# Engineering an antibody Fv against IscR

The target is the bacterial HTH-type transcriptional regulator IscR.

Target sequence: MRISARTEYAVLALMKLAQHVDLHPMRAKDIAESADIPKAFLDQLLLDLRRAGLIRSIRGPGGGFALANHPENILLHDIILAVDSTALCSACGIKTADGSPCTLPAYCALREVWQQVDEAAERVLQGITLATLVDRQSELEGHTMFYI

Starting Fv, numbered sequentially along each chain: VH: EVKLHQSGAELVNPGASVKISCKAPGYTRTVFVMEWVKQRPGHGLEWIGEISLRFGNTNYNEKFKDKATFTADTSSNTAYMQLSSLTSDDSAVYYCAKDYFDYWGQGTTVTVSS VL: DIELTQSPSSMYASLGERVTITCKASQDIDNALNWFQQKPGKSPKTLIYHASKLADGVPSRFSGSGSGQDYSLIISSLEFEDMGIYYCLQYEGDLWTFGGGTKLELK

Structure prediction before any mutation:
């Protein structure tokens, strides 16, 4: 299992929304600057996060993007499914035109093992909330080590 | 290919209620928002609102807030819209859609008898 | 509310002709605009999302342009199967609005 840069940036963007005072909306440009994400890339991530129902758009003065739910209710698993669903499938590189499971008998036994690996990964990711990540990040920032 | 499957046509009496279902097959992602749209002849398309399948959060167009109620069953990837206190103005085709309208259901015709 | 004004409300065009349909928003919607095609008796089909991005499976003769308040759908060379009604949708913020539609008919 490998976490893409896309997933990392999505988590960073959501963490900025979770850290924002009283969970007030943030404008896309402010998220991009705060998380050090290229604006065009962030705009695409925000579309995916809205499609998944993890964020909402809010019009008018003080508008922008806000979390659709409290950070304690947003799982890291939800975020991965929203922006990189194939990251949780160790054998997803093997598909027919209609997305059917593997068709080779010897390969099917190994696929069962990969399904167990995927299930174990999902249990871990379902135990981690956006709030947990924000809290842990705040602890780490108190003892930060940077490469310059 | 993603296909949304809506429940069948309804013929109902004025003042009654109807519940329309929209199922996204299990091979789609389970973290998404379902949109609902009304189409009457000569009136184009109207956005009714949306529901998050994962969280149950709803957002209604104010025009429909007292007319439509959204619910969802996350385990079956099914969204529901209930229309209440039906009148002839509610006779229309109703669509579900997901992923910013990338995928549309086939439509459900509701006819309110006169 | 953000209003969308679609123009024209209907039009006639010949096969092979370049067709342009416009959608004007009452305020800046920052490319939060989609285009749809609806053929008779069918559900709508997404053509363009986020003002200019071509949806999967949509022919390359379709394109979208515009920014701010002014948006256009362009069909570079009209084909018979392109007849139908075209709608724009804005999704800036949490209240979404469709344009009034444009009926495209063969001349």

However plausible they seem, all structures and binding effects described here are computed predictions, not measurements.

## Design 1

Heavy R54A/D102N with light D94Q is predicted to impair binding severely. Each mutation removes a salt-bridging charge: heavy R54 pairs with target D78, heavy D102 with target R51, and light D94 with target R56. The variant cannot be placed reliably, perhaps because all three pairs go at once. The starting Fv remains the baseline.

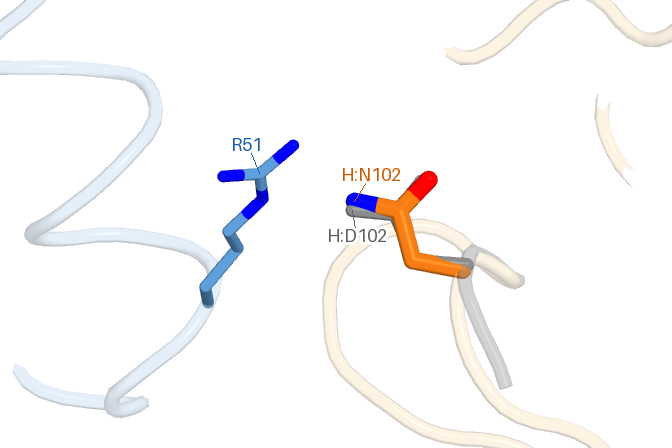
Heavy D102N overlaid on the baseline pose near target R51, with the old side chain gray, the new one orange and the target blue. The close-ups each come from a single predicted structure, whose polar contacts are dashed; the text follows the consensus of the predictions, so the two can differ.

## Design 2

With heavy V31L and light G93D, predicted affinity increases. In CDR-H1, valine contacts target A52 and L81, while the longer leucine also reaches D78 and A82. In CDR-L3, aspartate replaces a glycine that only grazes the target and forms a salt bridge with target R59.

These and nearby gains apparently outweigh the loss of the bonds from heavy V33 and D102 to target R51. Both mutations enter the baseline.

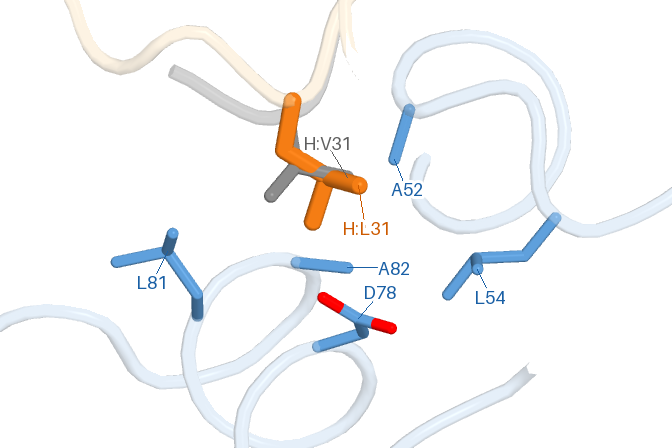
Heavy V31L among target A52, L54, D78, L81 and A82.

## Design 3

The modelled interface deteriorates sharply with heavy L31I/V33A/F55Y. Isoleucine branches closer to the backbone than leucine, alanine trims a marginal contact, and tyrosine adds a hydroxyl to a ring resting on target L54 and N69. No dependable pose emerges to show which matters, and the baseline stands.

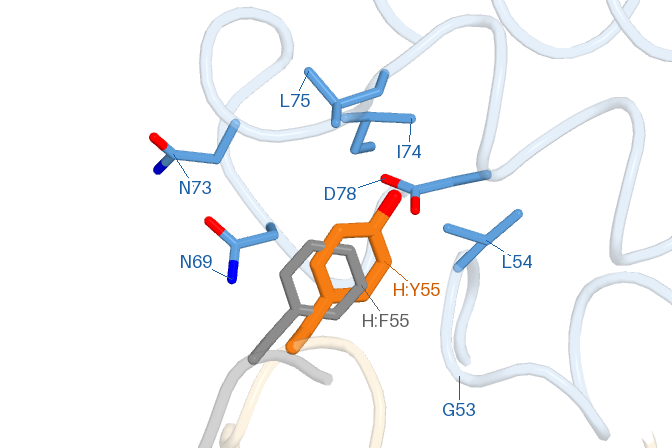
Heavy F55Y overlaid on the baseline pose near target L54, N69 and N73.

## Design 4

Heavy R29N with light A32H is predicted to be helpful. Heavy residue 29 lies against target L81 both before and after, and light residue 32, in CDR-L1, makes no consistent contact in either form. The contacts leave the gain unexplained. Both mutations are carried forward.

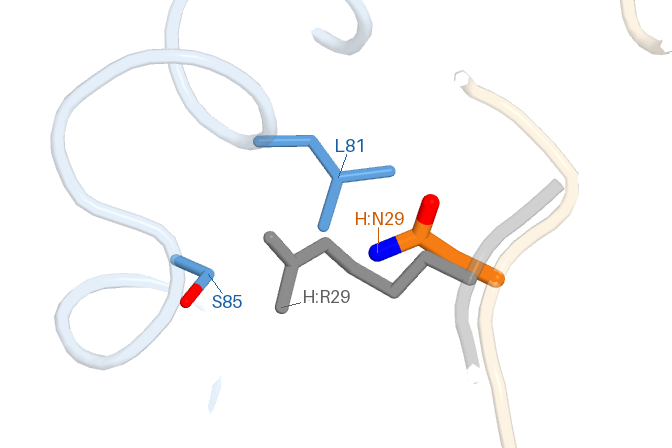
Heavy R29N beside target L81 and S85.

## Design 5

Predicted affinity decreases steeply with heavy Y100F and light H50E. The CDR-H3 tyrosine contacts target L47, R50 and R51 and hydrogen-bonds to the L47 backbone. Phenylalanine loses that bond and the R50 contact, while the CDR-L2 glutamate only brushes target L47. Looser CDR-H3 packing may outweigh new salt bridges elsewhere. The baseline is unchanged.

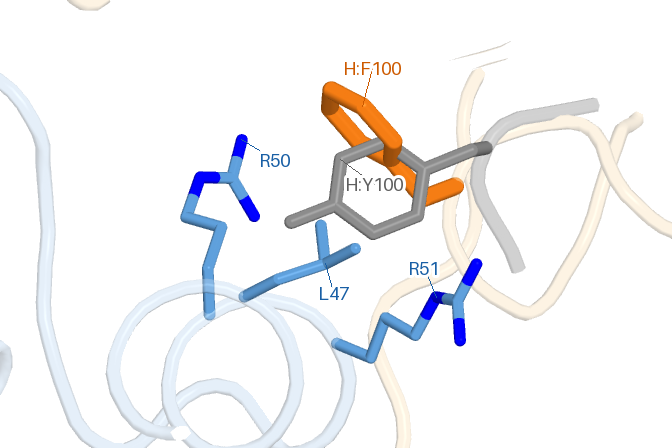
Heavy Y100F with target L47, R50 and R51.

## Design 6

Heavy R54F with light D94F is predicted to be very harmful. In the baseline, heavy R54 pairs with target D78, while light D94 now pairs with target R50 and hydrogen-bonds to the S57 backbone. Phenyl rings supply neither charge nor hydrogen-bonding groups, which may explain why no convincing complex forms. Neither mutation is kept.

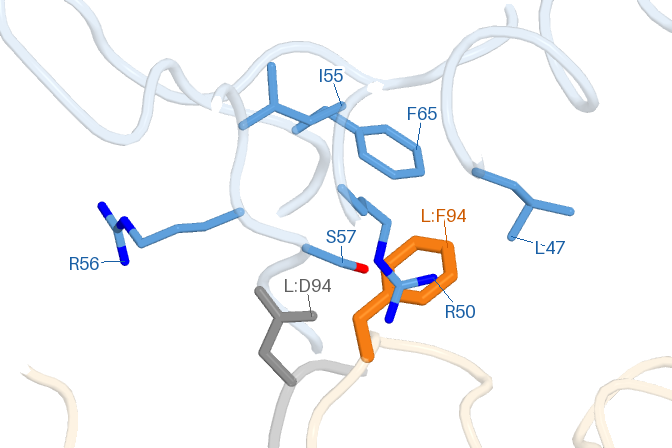
Light D94F overlaid on the baseline pose near target R50, R56 and S57.

## Design 7

Combining heavy L31K with light D94H greatly decreases predicted affinity. The binding mode becomes uncertain, but lysine would bring a charge to the largely nonpolar patch around target A52, L81 and A82, and histidine removes the negative charge facing target R50. The baseline stays.

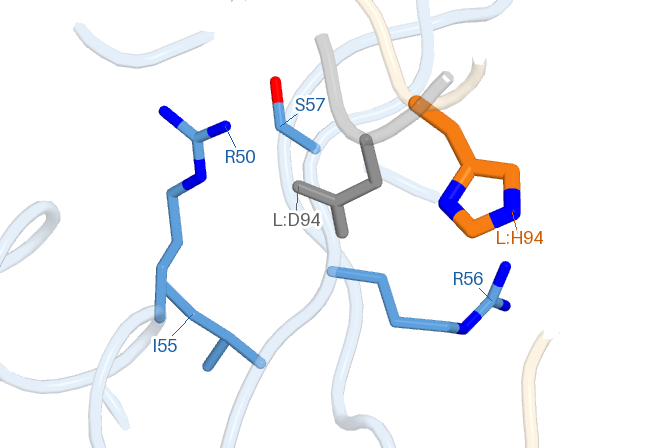
Light D94H overlaid on the baseline pose beside target R50, I55, R56 and S57.

## Design 8

With heavy L31F and light D93E, the modelled interface deteriorates markedly. Phenylalanine still contacts target D78, L81 and A82 but loses A52, and heavy N29 and F55 lose their contacts with target L81 and N69, respectively. Glutamate forms a salt bridge with target R59, which light D93 by now only rests against. A poor fit of the bulky ring may outweigh that gain, and both mutations are dropped.

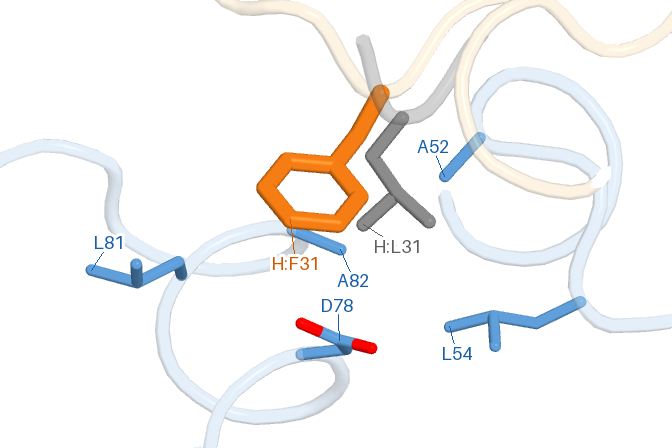
Heavy L31F among target A52, L54, D78, L81 and A82.

## Design 9

Heavy D99Y/Y100R is predicted to impair binding greatly. Both original CDR-H3 residues lie against target R51. Removing an acid and adding an arginine near target R50 and R51 plausibly causes repulsion, although no trustworthy pose confirms this. The baseline is retained.

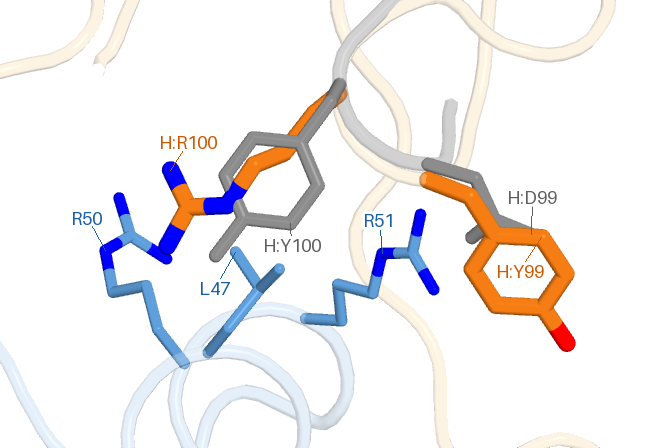
Heavy D99Y/Y100R with target L47, R50 and R51.

## Design 10

Heavy Y100F with light H50E/L95T brings a large decrease in predicted affinity. Of the tyrosine's partners, phenylalanine keeps only target R51, and heavy D99 loses its contact with that arginine. Light E50 again skims target L47, and light residue 95 has no stable contact as leucine or threonine. CDR-H3 again seems poorly seated, and the design is set aside.

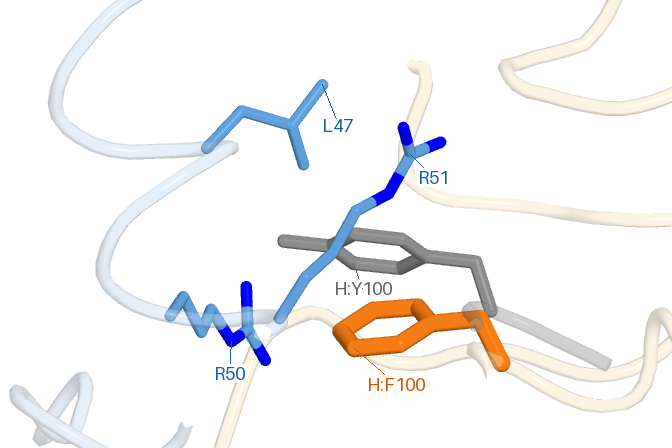
Heavy Y100F near target L47, R50 and R51.

## Design 11

With heavy Y100F/F101L and light H50E, the modelled interface improves. Heavy F100 lacks the tyrosine's hydrogen bond but keeps its packing against target L47, R50 and R51. Light E50 hydrogen-bonds to target Q44 and contacts L47, while heavy R54 and F55 both reach target N73.

Only heavy F101L separates this design from design 5. Residue 101 has no consistent target contact in either form, so the smaller leucine probably acts indirectly, letting its neighbours settle against the target. All three mutations join the baseline.

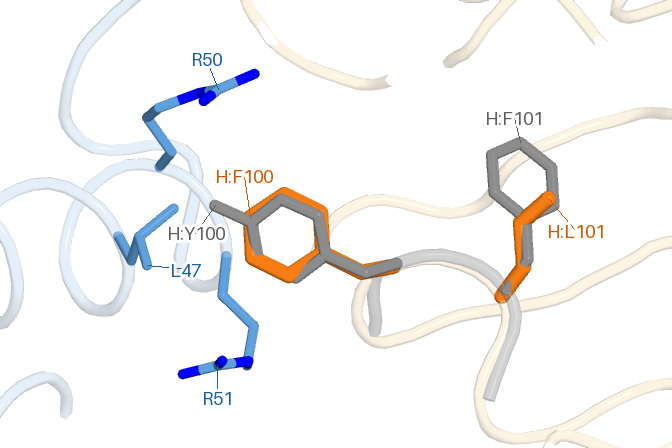
Heavy Y100F/F101L with target L47, R50 and R51.

## Design 12

Heavy L31E/D99T is predicted to be strongly harmful. Glutamate leaves the patch that leucine covers and pairs with target R51, while threonine still touches that arginine but offers no opposite charge. Contacts shift in both chains, suggesting that the new salt bridge comes at the cost of the overall fit. Neither mutation is adopted.

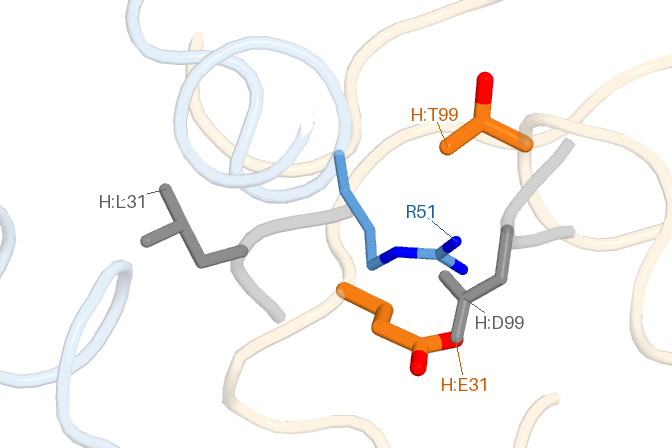
Heavy L31E/D99T near target R51, with the baseline binder overlaid on the new pose.

## Design 13

Predicted affinity decreases sharply with heavy N29V/L31F/F55H. Heavy N29 and L31 share target L81, and heavy F55 covers target L54, N69 and N73. A bulkier residue 31 and a more polar ring at 55 may disrupt this packing, but the pose is too uncertain to tell. The baseline holds.

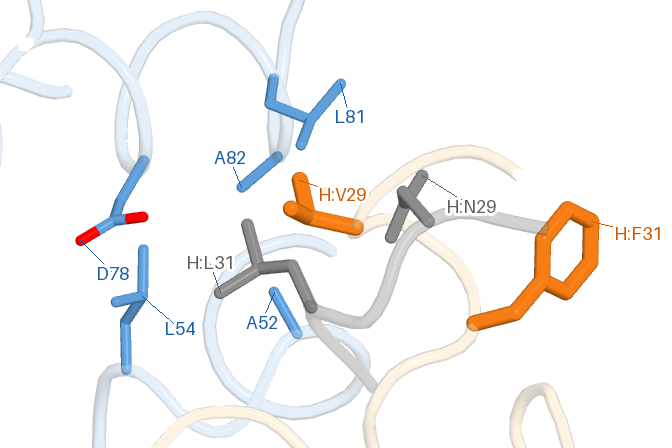
Heavy N29V/L31F overlaid on the baseline pose near target A52, L81 and A82.

## Design 14

The modelled interface deteriorates greatly with heavy N57I/D99W. In CDR-H2, asparagine hydrogen-bonds to target N69 and the A68 backbone, whereas isoleucine merely rests on N69. Tryptophan still contacts target R51 but lacks aspartate's complementary charge. Either loss of polar chemistry could be responsible, and both mutations are discarded.

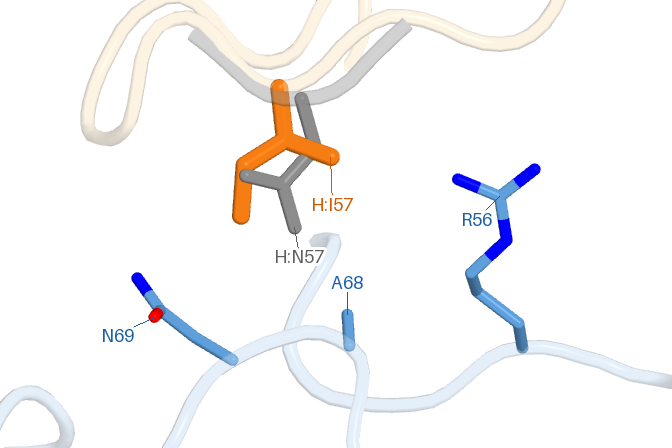
Heavy N57I beside target R56, A68 and N69.

## The final design

Design 11 is the best overall, with predicted affinity far above the start and a confidently modelled interface. It carries heavy R29N/V31L/Y100F/F101L and light A32H/H50E/G93D.

Final sequence: VH: EVKLHQSGAELVNPGASVKISCKAPGYTNTLFVMEWVKQRPGHGLEWIGEISLRFGNTNYNEKFKDKATFTADTSSNTAYMQLSSLTSDDSAVYYCAKDFLDYWGQGTTVTVSS VL: DIELTQSPSSMYASLGERVTITCKASQDIDNHLNWFQQKPGKSPKTLIYEASKLADGVPSRFSGSGSGQDYSLIISSLEFEDMGIYYCLQYEDDLWTFGGGTKLELK

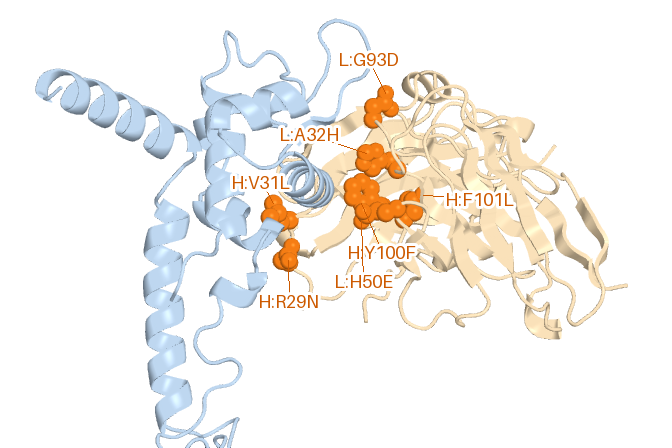
The final complex, with the target pale blue, the binder pale orange and side chains that differ from the start as orange spheres.

## What IscR wants from a binder

The predictions favor leucine at heavy 31 for the patch around target A52 and L81, and phenylalanine at heavy 55 against target L54. They also favor an aromatic ring at heavy 100 spanning target L47, R50 and R51. Phenylalanine there, paired with light E50, succeeds only alongside heavy L101.

Around this packing, the preferred residues are polar and complementary: heavy R54 for target D78, heavy N57 for target A68 and N69, and aspartates at heavy 99, light 93 and light 94 facing target R51, R59 and R50, respectively.

Designs fare poorly when they put a charge or an aromatic ring at heavy 31, add positive charge near the target's arginines, or replace polar partners with hydrophobic groups. Because the mutations come in combinations, most of these individual preferences remain inferences.